Single-residue changes in a minibinder against a DUF2247 family protein

The target was a DUF2247 family protein from Megasphaera, or possibly one domain of it.

Target sequence: MDGLIHILEKEAIPVSWGSIFIGYQLKIIDKKEVSEYAEMYLGRHENCDYLISELVFDDSDCEDILRKIIKKRLNKVPEKNNDLWDFEKRKWRFGLLVQVKNEKLEVDDLLHRIATIYVRFDYPSDMENFIYYLPPTDGYNPGAHTQDENYKRLLELFNSFLEKELINFKKILII

Starting binder sequence: MSRAEIIKAVIDTKRSLVDIVAGSGYNVSKEDWEHLVKFFEKKAAESTGNERQTFLKAIQFAKEHIAEAFPNQ

A model of the two together, with the target as the first chain:
Amino acid sequence: MDGLIHILEKEAIPVSWGSIFIGYQLKIIDKKEVSEYAEMYLGRHENCDYLISELVFDDSDCEDILRKIIKKRLNKVPEKNNDLWDFEKRKWRFGLLVQVKNEKLEVDDLLHRIATIYVRFDYPSDMENFIYYLPPTDGYNPGAHTQDENYKRLLELFNSFLEKELINFKKILII
Amino acid sequence: MSRAEIIKAVIDTKRSLVDIVAGSGYNVSKEDWEHLVKFFEKKAAESTGNERQTFLKAIQFAKEHIAEAFPNQ
């Protein structure tokens, strides 16, 4: 199974030190994944900050070092519920959803995994129309359809959501 | 039609809410119903007036269903 950083990069979604900091704070990526990113970053860039090289070592204080890197790069540490935090949180959510889709689960298992991610991200309103236990908002009546029809509808909404998310992330690259 | 108006039409009775959620053919667990309650609580906190009262009624209906359908769990 591909790692989340790899999935995001494969979709040409940038993974910055801001992404890594917030993904770590959200407990979506762990110390090992941060260290792997640091190693990759050192291999691609010359004259890197020594703080980045310290992330490679197992005994480093990952949180404190990441805070120093971010403070140096952004002149402040990102805070919860600001625009940068919300944007990076959406990237990690997208990565998790793509990872689950790539597992090629049976439809009911996929829909349950999507609903688990919905809860994990604190009930985001933009996922509501493809969560199987939520009432539809567009006049669709699940009782008037077969289970297969209802599953197909939810999967179409989910796939459409991922396409829109990808477009949104790519627009920011232009700016 | 707003989301609250649609949900109100669904939950004018407890039966209507249960029919929409449980009648879809999905395997809706007790945990799923508890997440639905959390969804309604979040919507109620974000709304006022008649819309808020609709979500509060939905919470009541969902909790009653949980107690009736999943006793001693």
């Amino acid at each position: 199974m591909d790692g989340l950083i790899h999935i995001l990069e494969k979709e040409a979604i940038p993974v910055s030190w801001g992404s890594i900091f917030i993904g770590y704070q959200l407990k979506i990526i762990d110390k090992k994944e941060v260290s792997e990113y640091a190693e990759m970053y050192l291999g691609r860039h010359e004259n890197c900050d020594y703080l980045i090289s310290e992330l490679v070592f197992d005994d480093s204080d990952c949180e404190d070092i990441l805070r120093k890197i971010i403070k140096k790069r952004l002149n402040k540490v990102p805070e919860k519920n600001n625009d940068l935090w919300d944007f990076e949180k959406r990237k990690w959510r997208f990565g998790l959803l793509v990872q689950v889709k790539n597992e090629k689960l049976e439809v009911d298992d996929l829909l349950h995994r999507i609903a688990t991610i919905y809860v994990r991200f604190d009930y985001p309103s933009d996922m509501e129309n493809f969560i199987y236990y939520l009432p539809p908002t567009d006049g669709y009546n699940p009782g008037a359809h077969t289970q297969d029809e209802n599953y197909k509808r939810l999967l179409e909404l989910f796939n459409s959501f991922l396409e829109k998310e990808l477009i949104n992330f790519k627009k920011i690259l232009i700016i | 039609m707003s989301r609250a108006e649609i949900i109100k039409a669904v939950i004018d009775t407890k039966r209507s809410l249960v029919d929409i959620v449980a009648g879809s053919g999905y395997n809706v667990s007790k945990e799923d119903w508890e997440h639905l309650v959390k969804f309604f609580e979040k919507k109620a906190a974000e709304s006022t007036g008649n819309e808020r009262q609709t979500f509060l009624k939905a919470i009541q209906f969902a909790k009653e269903h949980i107690a009736e359908a999943f006793p001693n769990q």

Every structure and every verdict on binding given here was computed, and none was measured.

(1) H35F was predicted to be very harmful. In the starting design, H35 lay in the binder's second helix, where it rested against target V119 and Y133 and formed a hydrogen bond with target Y123. Phenylalanine offers a flat ring but no polar atoms to continue that bond, which may have been the difficulty. The variant could not be placed reliably on the target, so the starting design remained the current lead.

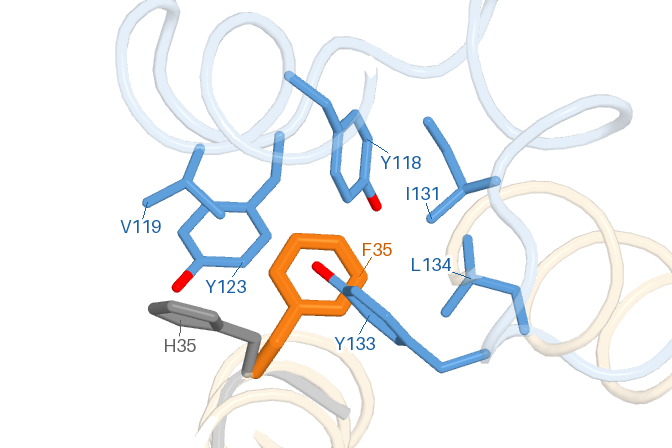
H35F laid onto the earlier design's pose near target V119, Y123 and Y133, with the old side chain in gray, the new one in orange and target residues in blue. Dashes in these pictures mark polar contacts in a single prediction; the discussion ignores those that don't recur across predictions.

(2) With L36Y, predicted affinity was much lower, and the change was discarded. The original leucine, the next residue along the second helix, made a hydrophobic contact with L134 in a target loop. A larger, more rigid side chain tipped with a hydroxyl may have been hard to accommodate there, although the variant yielded no dependable binding geometry in which to check this.

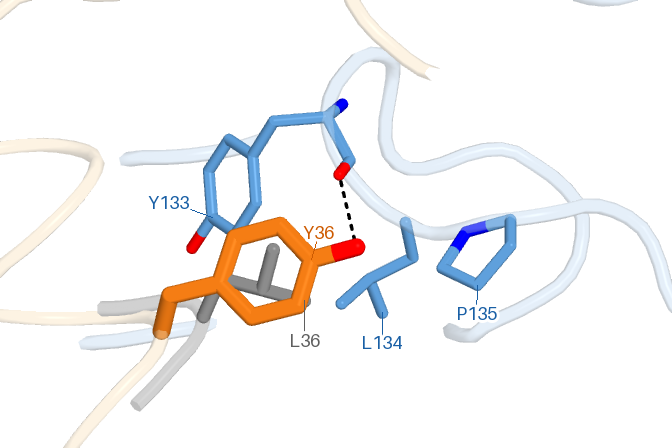
L36Y beside target Y133, L134 and P135.

(3) H35M was computed to be strongly unfavorable and was not kept. Methionine is flexible and might in principle have adapted to target V119 and Y133, but it is a poor substitute for histidine as a hydrogen-bond partner for target Y123. As with phenylalanine, no trustworthy complex emerged, suggesting that hydrophobic bulk alone was insufficient here.

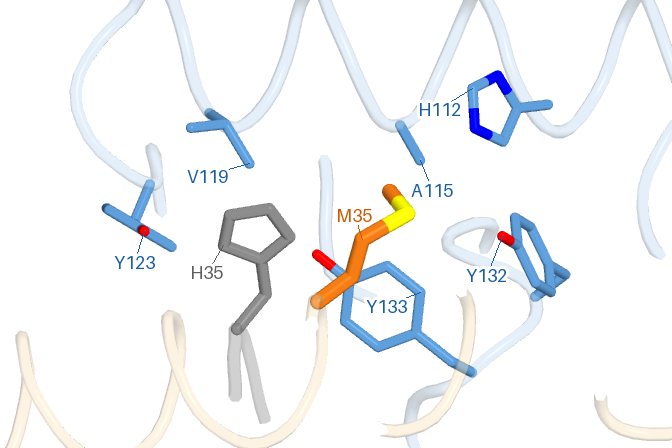
H35M among target V119, Y123, Y132 and Y133.

(4) K38R made the modelled interaction much weaker, leaving the current lead in place. Both lysine and arginine lay against target Y123 from the second helix, and the differences appeared elsewhere. Binder H35 lost its hydrogen bond to Y123 and its contact with target Y133, while binder S24 left target P142. New contacts, including a hydrogen bond from binder D32 to target H112, did not compensate. The broader tip of arginine may have disturbed the arrangement around Y123 even though the charge was conserved.

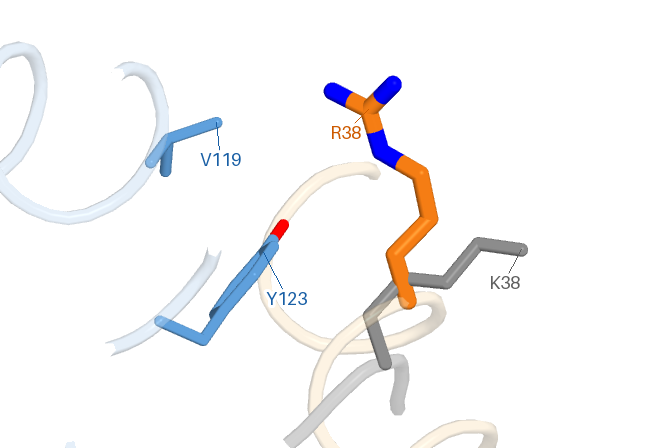
K38R near target V119 and Y123.

(5) Predicted affinity was far lower for K43D, which was also set aside. K43, further along the second helix, had formed a salt bridge with E128 on a target helix. Aspartate made no lasting contact with the target, as might be expected of a short acid facing another acid. The binder shifted, losing the hydrogen bond from its H35 to target Y123, together with the packing of its S24 on target P142 and its Y26 on target N150.

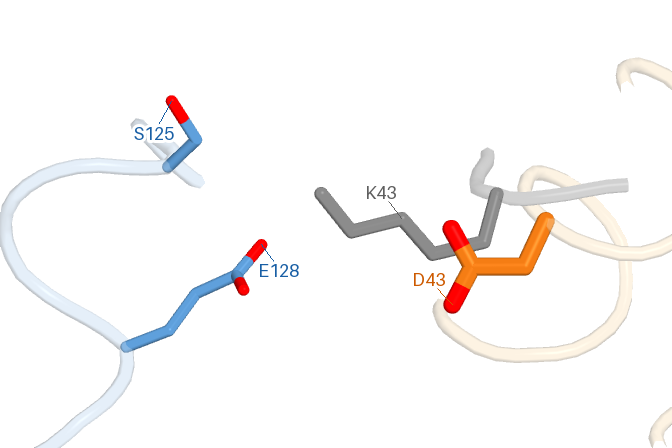
K43D near target S125 and E128.

(6) Y26F was predicted to be helpful and became the current lead. From the loop between the binder's first two helices, Y26 had nestled among target Y132, N150, Y151 and L154, with a hydrogen bond to the N150 backbone. Phenylalanine gave up that bond but kept the packing and also reached target L111, while binder V21 came into contact with target Y133. This largely hydrophobic pocket apparently suited a plain aromatic ring better, perhaps because burying the hydroxyl cost more than its bond returned.

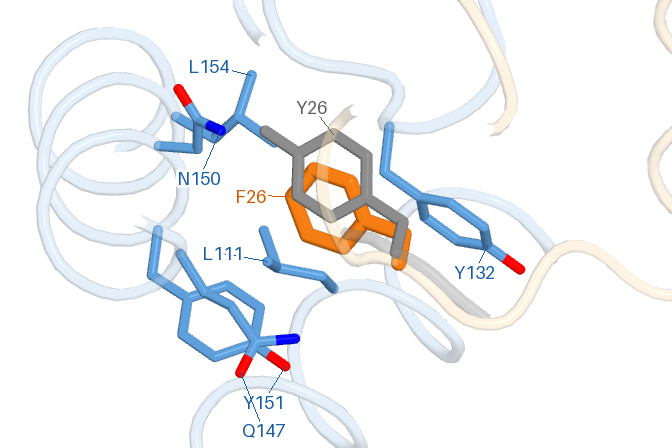
Y26F among target L111, Y132, N150, Y151 and L154.

(7) K42F, made on the new lead, was predicted to be harmless but offered no gain, so lysine was retained. In the second helix, K42 had touched target D122 and Y123 and formed a salt bridge with the former. Phenylalanine kept only the contact with Y123. Either the salt bridge contributed little, as is common for exposed ion pairs, or the aromatic contact made up for it.

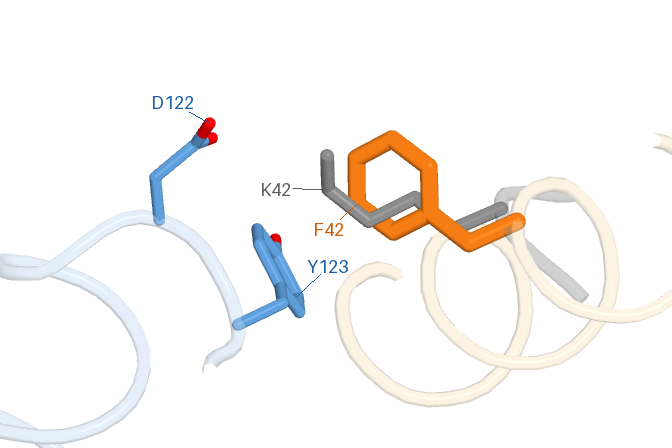
K42F beside target D122 and Y123.

(8) The modelled interaction became weaker with F39Y, and the change was dropped. F39 packed from the second helix against target E128 and L134; tyrosine did the same and additionally touched target Y123. However, binder H35 lost its bond to Y123 and its contact with target Y133, and binder L36 parted from L134. The added hydroxyl may have crowded this region, at a cost that new contacts between the binder's first helix and target N129 and P135 did not repay.

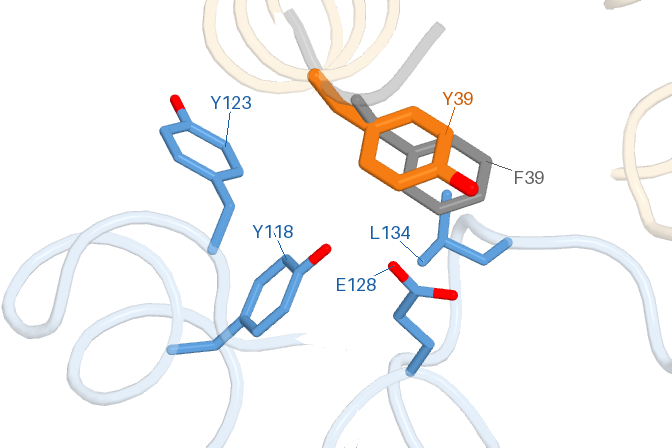
F39Y among target Y118, Y123, E128 and L134.

(9) G25A was computed to be unfavorable and was not adopted. The backbone of G25, in the binder's loop, had been hydrogen-bonded to target Q147, whereas alanine merely grazed target Q147 and Y151. On either side, binder S24 lost its backbone bond to target N150 and binder F26 no longer reached target L111. Glycine tolerates close approaches and backbone angles that other residues do not, so even a methyl group may have unsettled the loop.

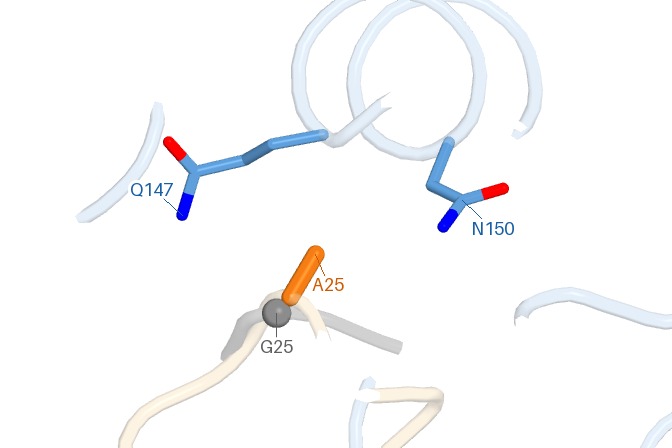
G25A near target Q147 and N150.

(10) T13E lowered predicted affinity, and the current lead stood. Neither threonine nor glutamate at this position in the first helix engaged the target consistently. The only accompanying loss was the contact between binder S24 and target P142, which did not clearly explain the result.

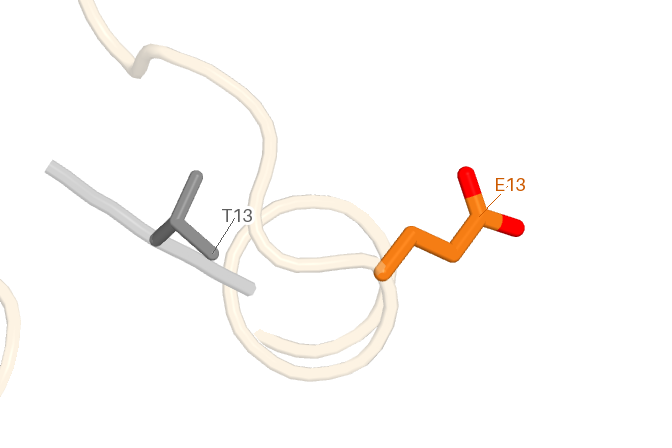
T13E, with the old binder laid onto the new pose and no target residue near enough to be drawn.

(11) D32T was predicted to be highly harmful and was rejected. Like aspartate, threonine at this position in the second helix formed a hydrogen bond with target Y132 and packed against Y132 and Y133. Yet the binder's loop loosened: S24 lost its contacts with target P142 and N150, and F26 its contact with N150, although the first helix gained contacts with target N129 and P135. The shape or charge of aspartate may have helped to seat the binder, but the local contacts did not account for so large an effect.

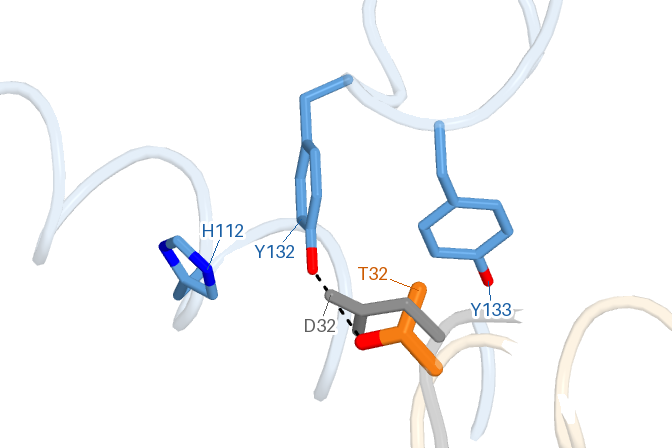
D32T near target H112, Y132 and Y133.

(12) For H35R, the modelled interaction was much weaker, so histidine stayed. Arginine still lay against target V119 and Y133, but the hydrogen bond to target Y123 was absent, and binder K42 stopped packing against target D122. Polarity alone was evidently not enough. The compact histidine ring probably placed a bonding atom where the long arginine side chain could not.

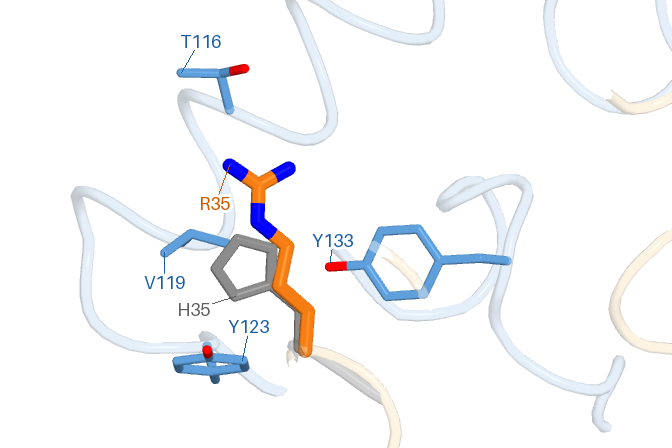
H35R among target T116, V119, Y123 and Y133.

(13) H35V was likewise computed to be very unfavorable and was not carried forward. No credible bound arrangement was obtained. Valine is short, branched and nonpolar, and so could not bond to target Y123 and was unlikely to span target V119 and Y133. Taken together, the substitutions at this position suggested a need for both the shape and the hydrogen bonding of histidine.

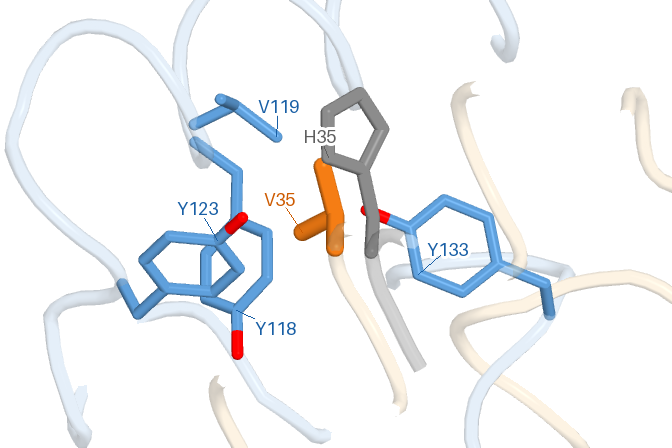
H35V laid onto the earlier design's pose near target Y118, V119, Y123 and Y133.

(14) I6F left predicted affinity essentially unchanged and did not displace the current lead. Near the start of the first helix, isoleucine had rested on target T137. Phenylalanine instead met target P136 and G139, and binder I7 gained a contact with target P135. This exchange seemed to be an even trade at the margin of the interface.

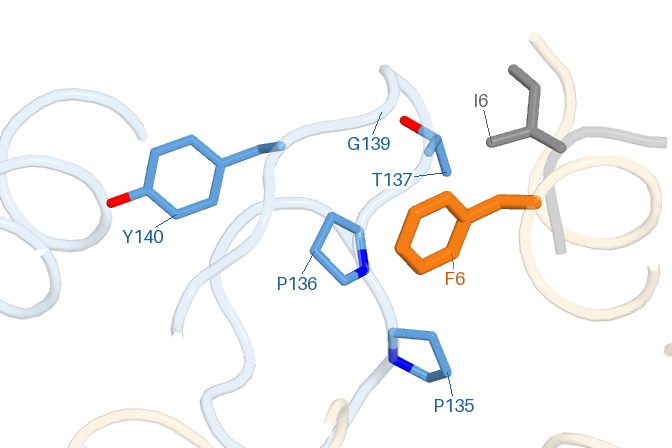
I6F near target P135, P136, T137 and G139.

(15) I6V was predicted to be harmless, with no advantage to warrant keeping it. The smaller valine preserved the contact with target T137. Since neither a larger nor a smaller hydrophobic residue mattered, this position probably contributed little.

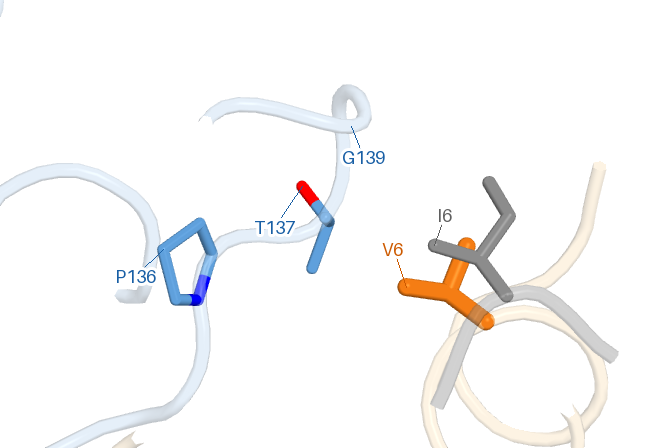
I6V near target P136, T137 and G139.

(16) Predicted affinity fell sharply with K43F, and lysine was kept. The salt bridge to target E128 gave way to a glancing contact. Binder H35 again lost its bond to target Y123, L36 left target L134, and S24 lost its backbone bond to target N150; new contacts from binder F26 to target Q147 and from binder K42 to the backbone of target D122 did not offset this. Because a neutral ring fared badly, as aspartate had, the likely common cause was loss of the positive charge facing E128.

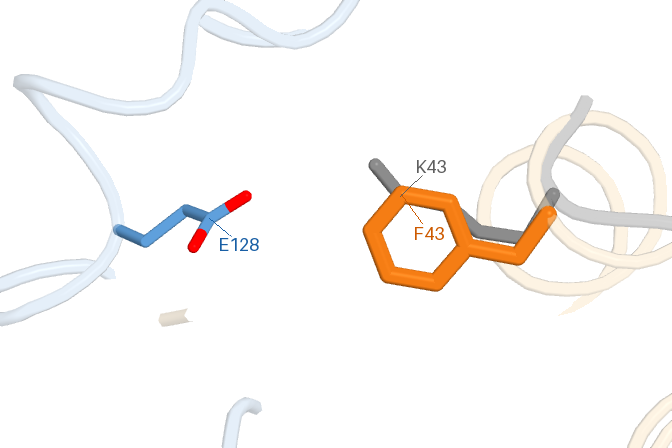
K43F near target E128, with the old binder laid onto the new pose.

(17) K14A was computed to be favorable and, added to Y26F, became the current lead. Neither residue at this position in the first helix had a persistent contact with the target, so the effect appeared indirect. Binder L17 and V21 now packed against target P135, and binder I20 against target P142. Meanwhile, binder I6 left target T137, S24 lost its backbone bond to target N150, and F26 drew away from target L111. Alanine, being small and favoring helices, may have let the first helix settle more closely over the two prolines.

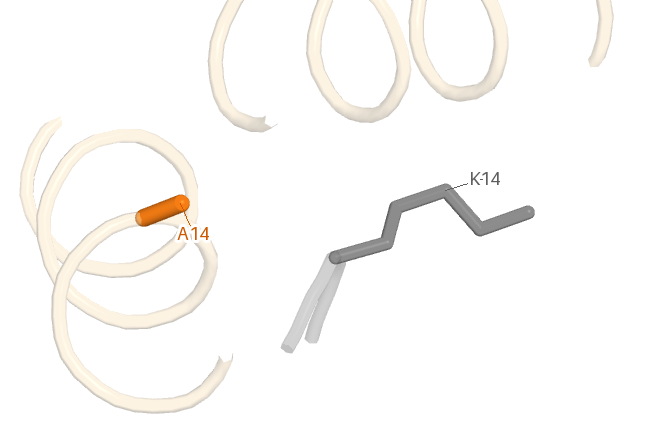
K14A, with the old binder laid onto the new pose and no target residue within drawing range.

(18) F26I weakened the modelled interaction and was not retained. Phenylalanine in the binder's loop had touched target Y132, N150, Y151 and L154, but isoleucine reached only Y132 and Y151. Binder S24 regained its backbone bond to N150 and binder K42 packed on target Y123, without making good the deficit. The smaller, branched side chain probably underfilled a pocket better matched to an aromatic ring.

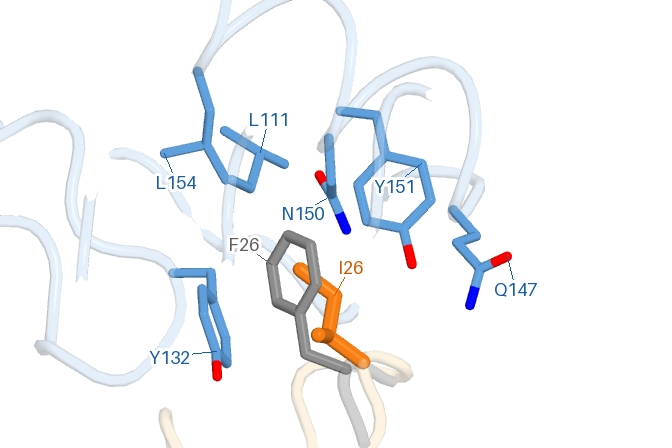
F26I among target L111, Y132, N150, Y151 and L154.

The best design overall combined Y26F and K14A. Its predicted affinity was much higher than that of the starting design, and its interface was modelled with confidence.

Final binder sequence: MSRAEIIKAVIDTARSLVDIVAGSGFNVSKEDWEHLVKFFEKKAAESTGNERQTFLKAIQFAKEHIAEAFPNQ

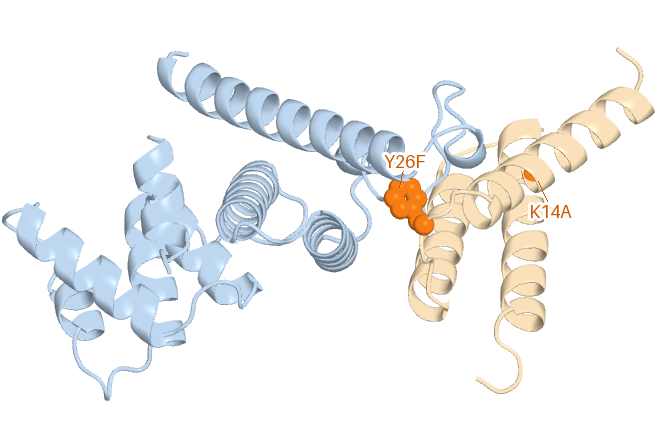
The whole final complex, with the target in pale blue, the binder in pale orange and the side chains changed from the start as orange spheres.

The predictions favored a binder whose loop placed a nonpolar aromatic ring, F26, in the pocket formed by target Y132, N150, Y151 and L154, preceded by a glycine whose backbone bonded to target Q147. In the first helix, the hydrophobic L17, I20 and V21 covered target P135, P142 and Y133, and alanine was preferred to lysine at position 14, away from direct contact.

Along the second helix, the predictions favored D32 bonded to target Y132, H35 packed on target V119 and Y133 and bonded to target Y123, and K38 resting on Y123. They also favored the hydrophobic L36 and F39 against target L134, and the positive K43 opposite target E128. Binder positions 6 and 42 tolerated the changes tried. The computed outcomes argued against replacing H35, removing the positive charge at 43, placing tyrosine at 26, 36 or 39, or shrinking 26 to isoleucine. They also disfavored glutamate at 13 and the seemingly mild G25A, D32T and K38R, each of which was accompanied by lost contacts elsewhere in the interface.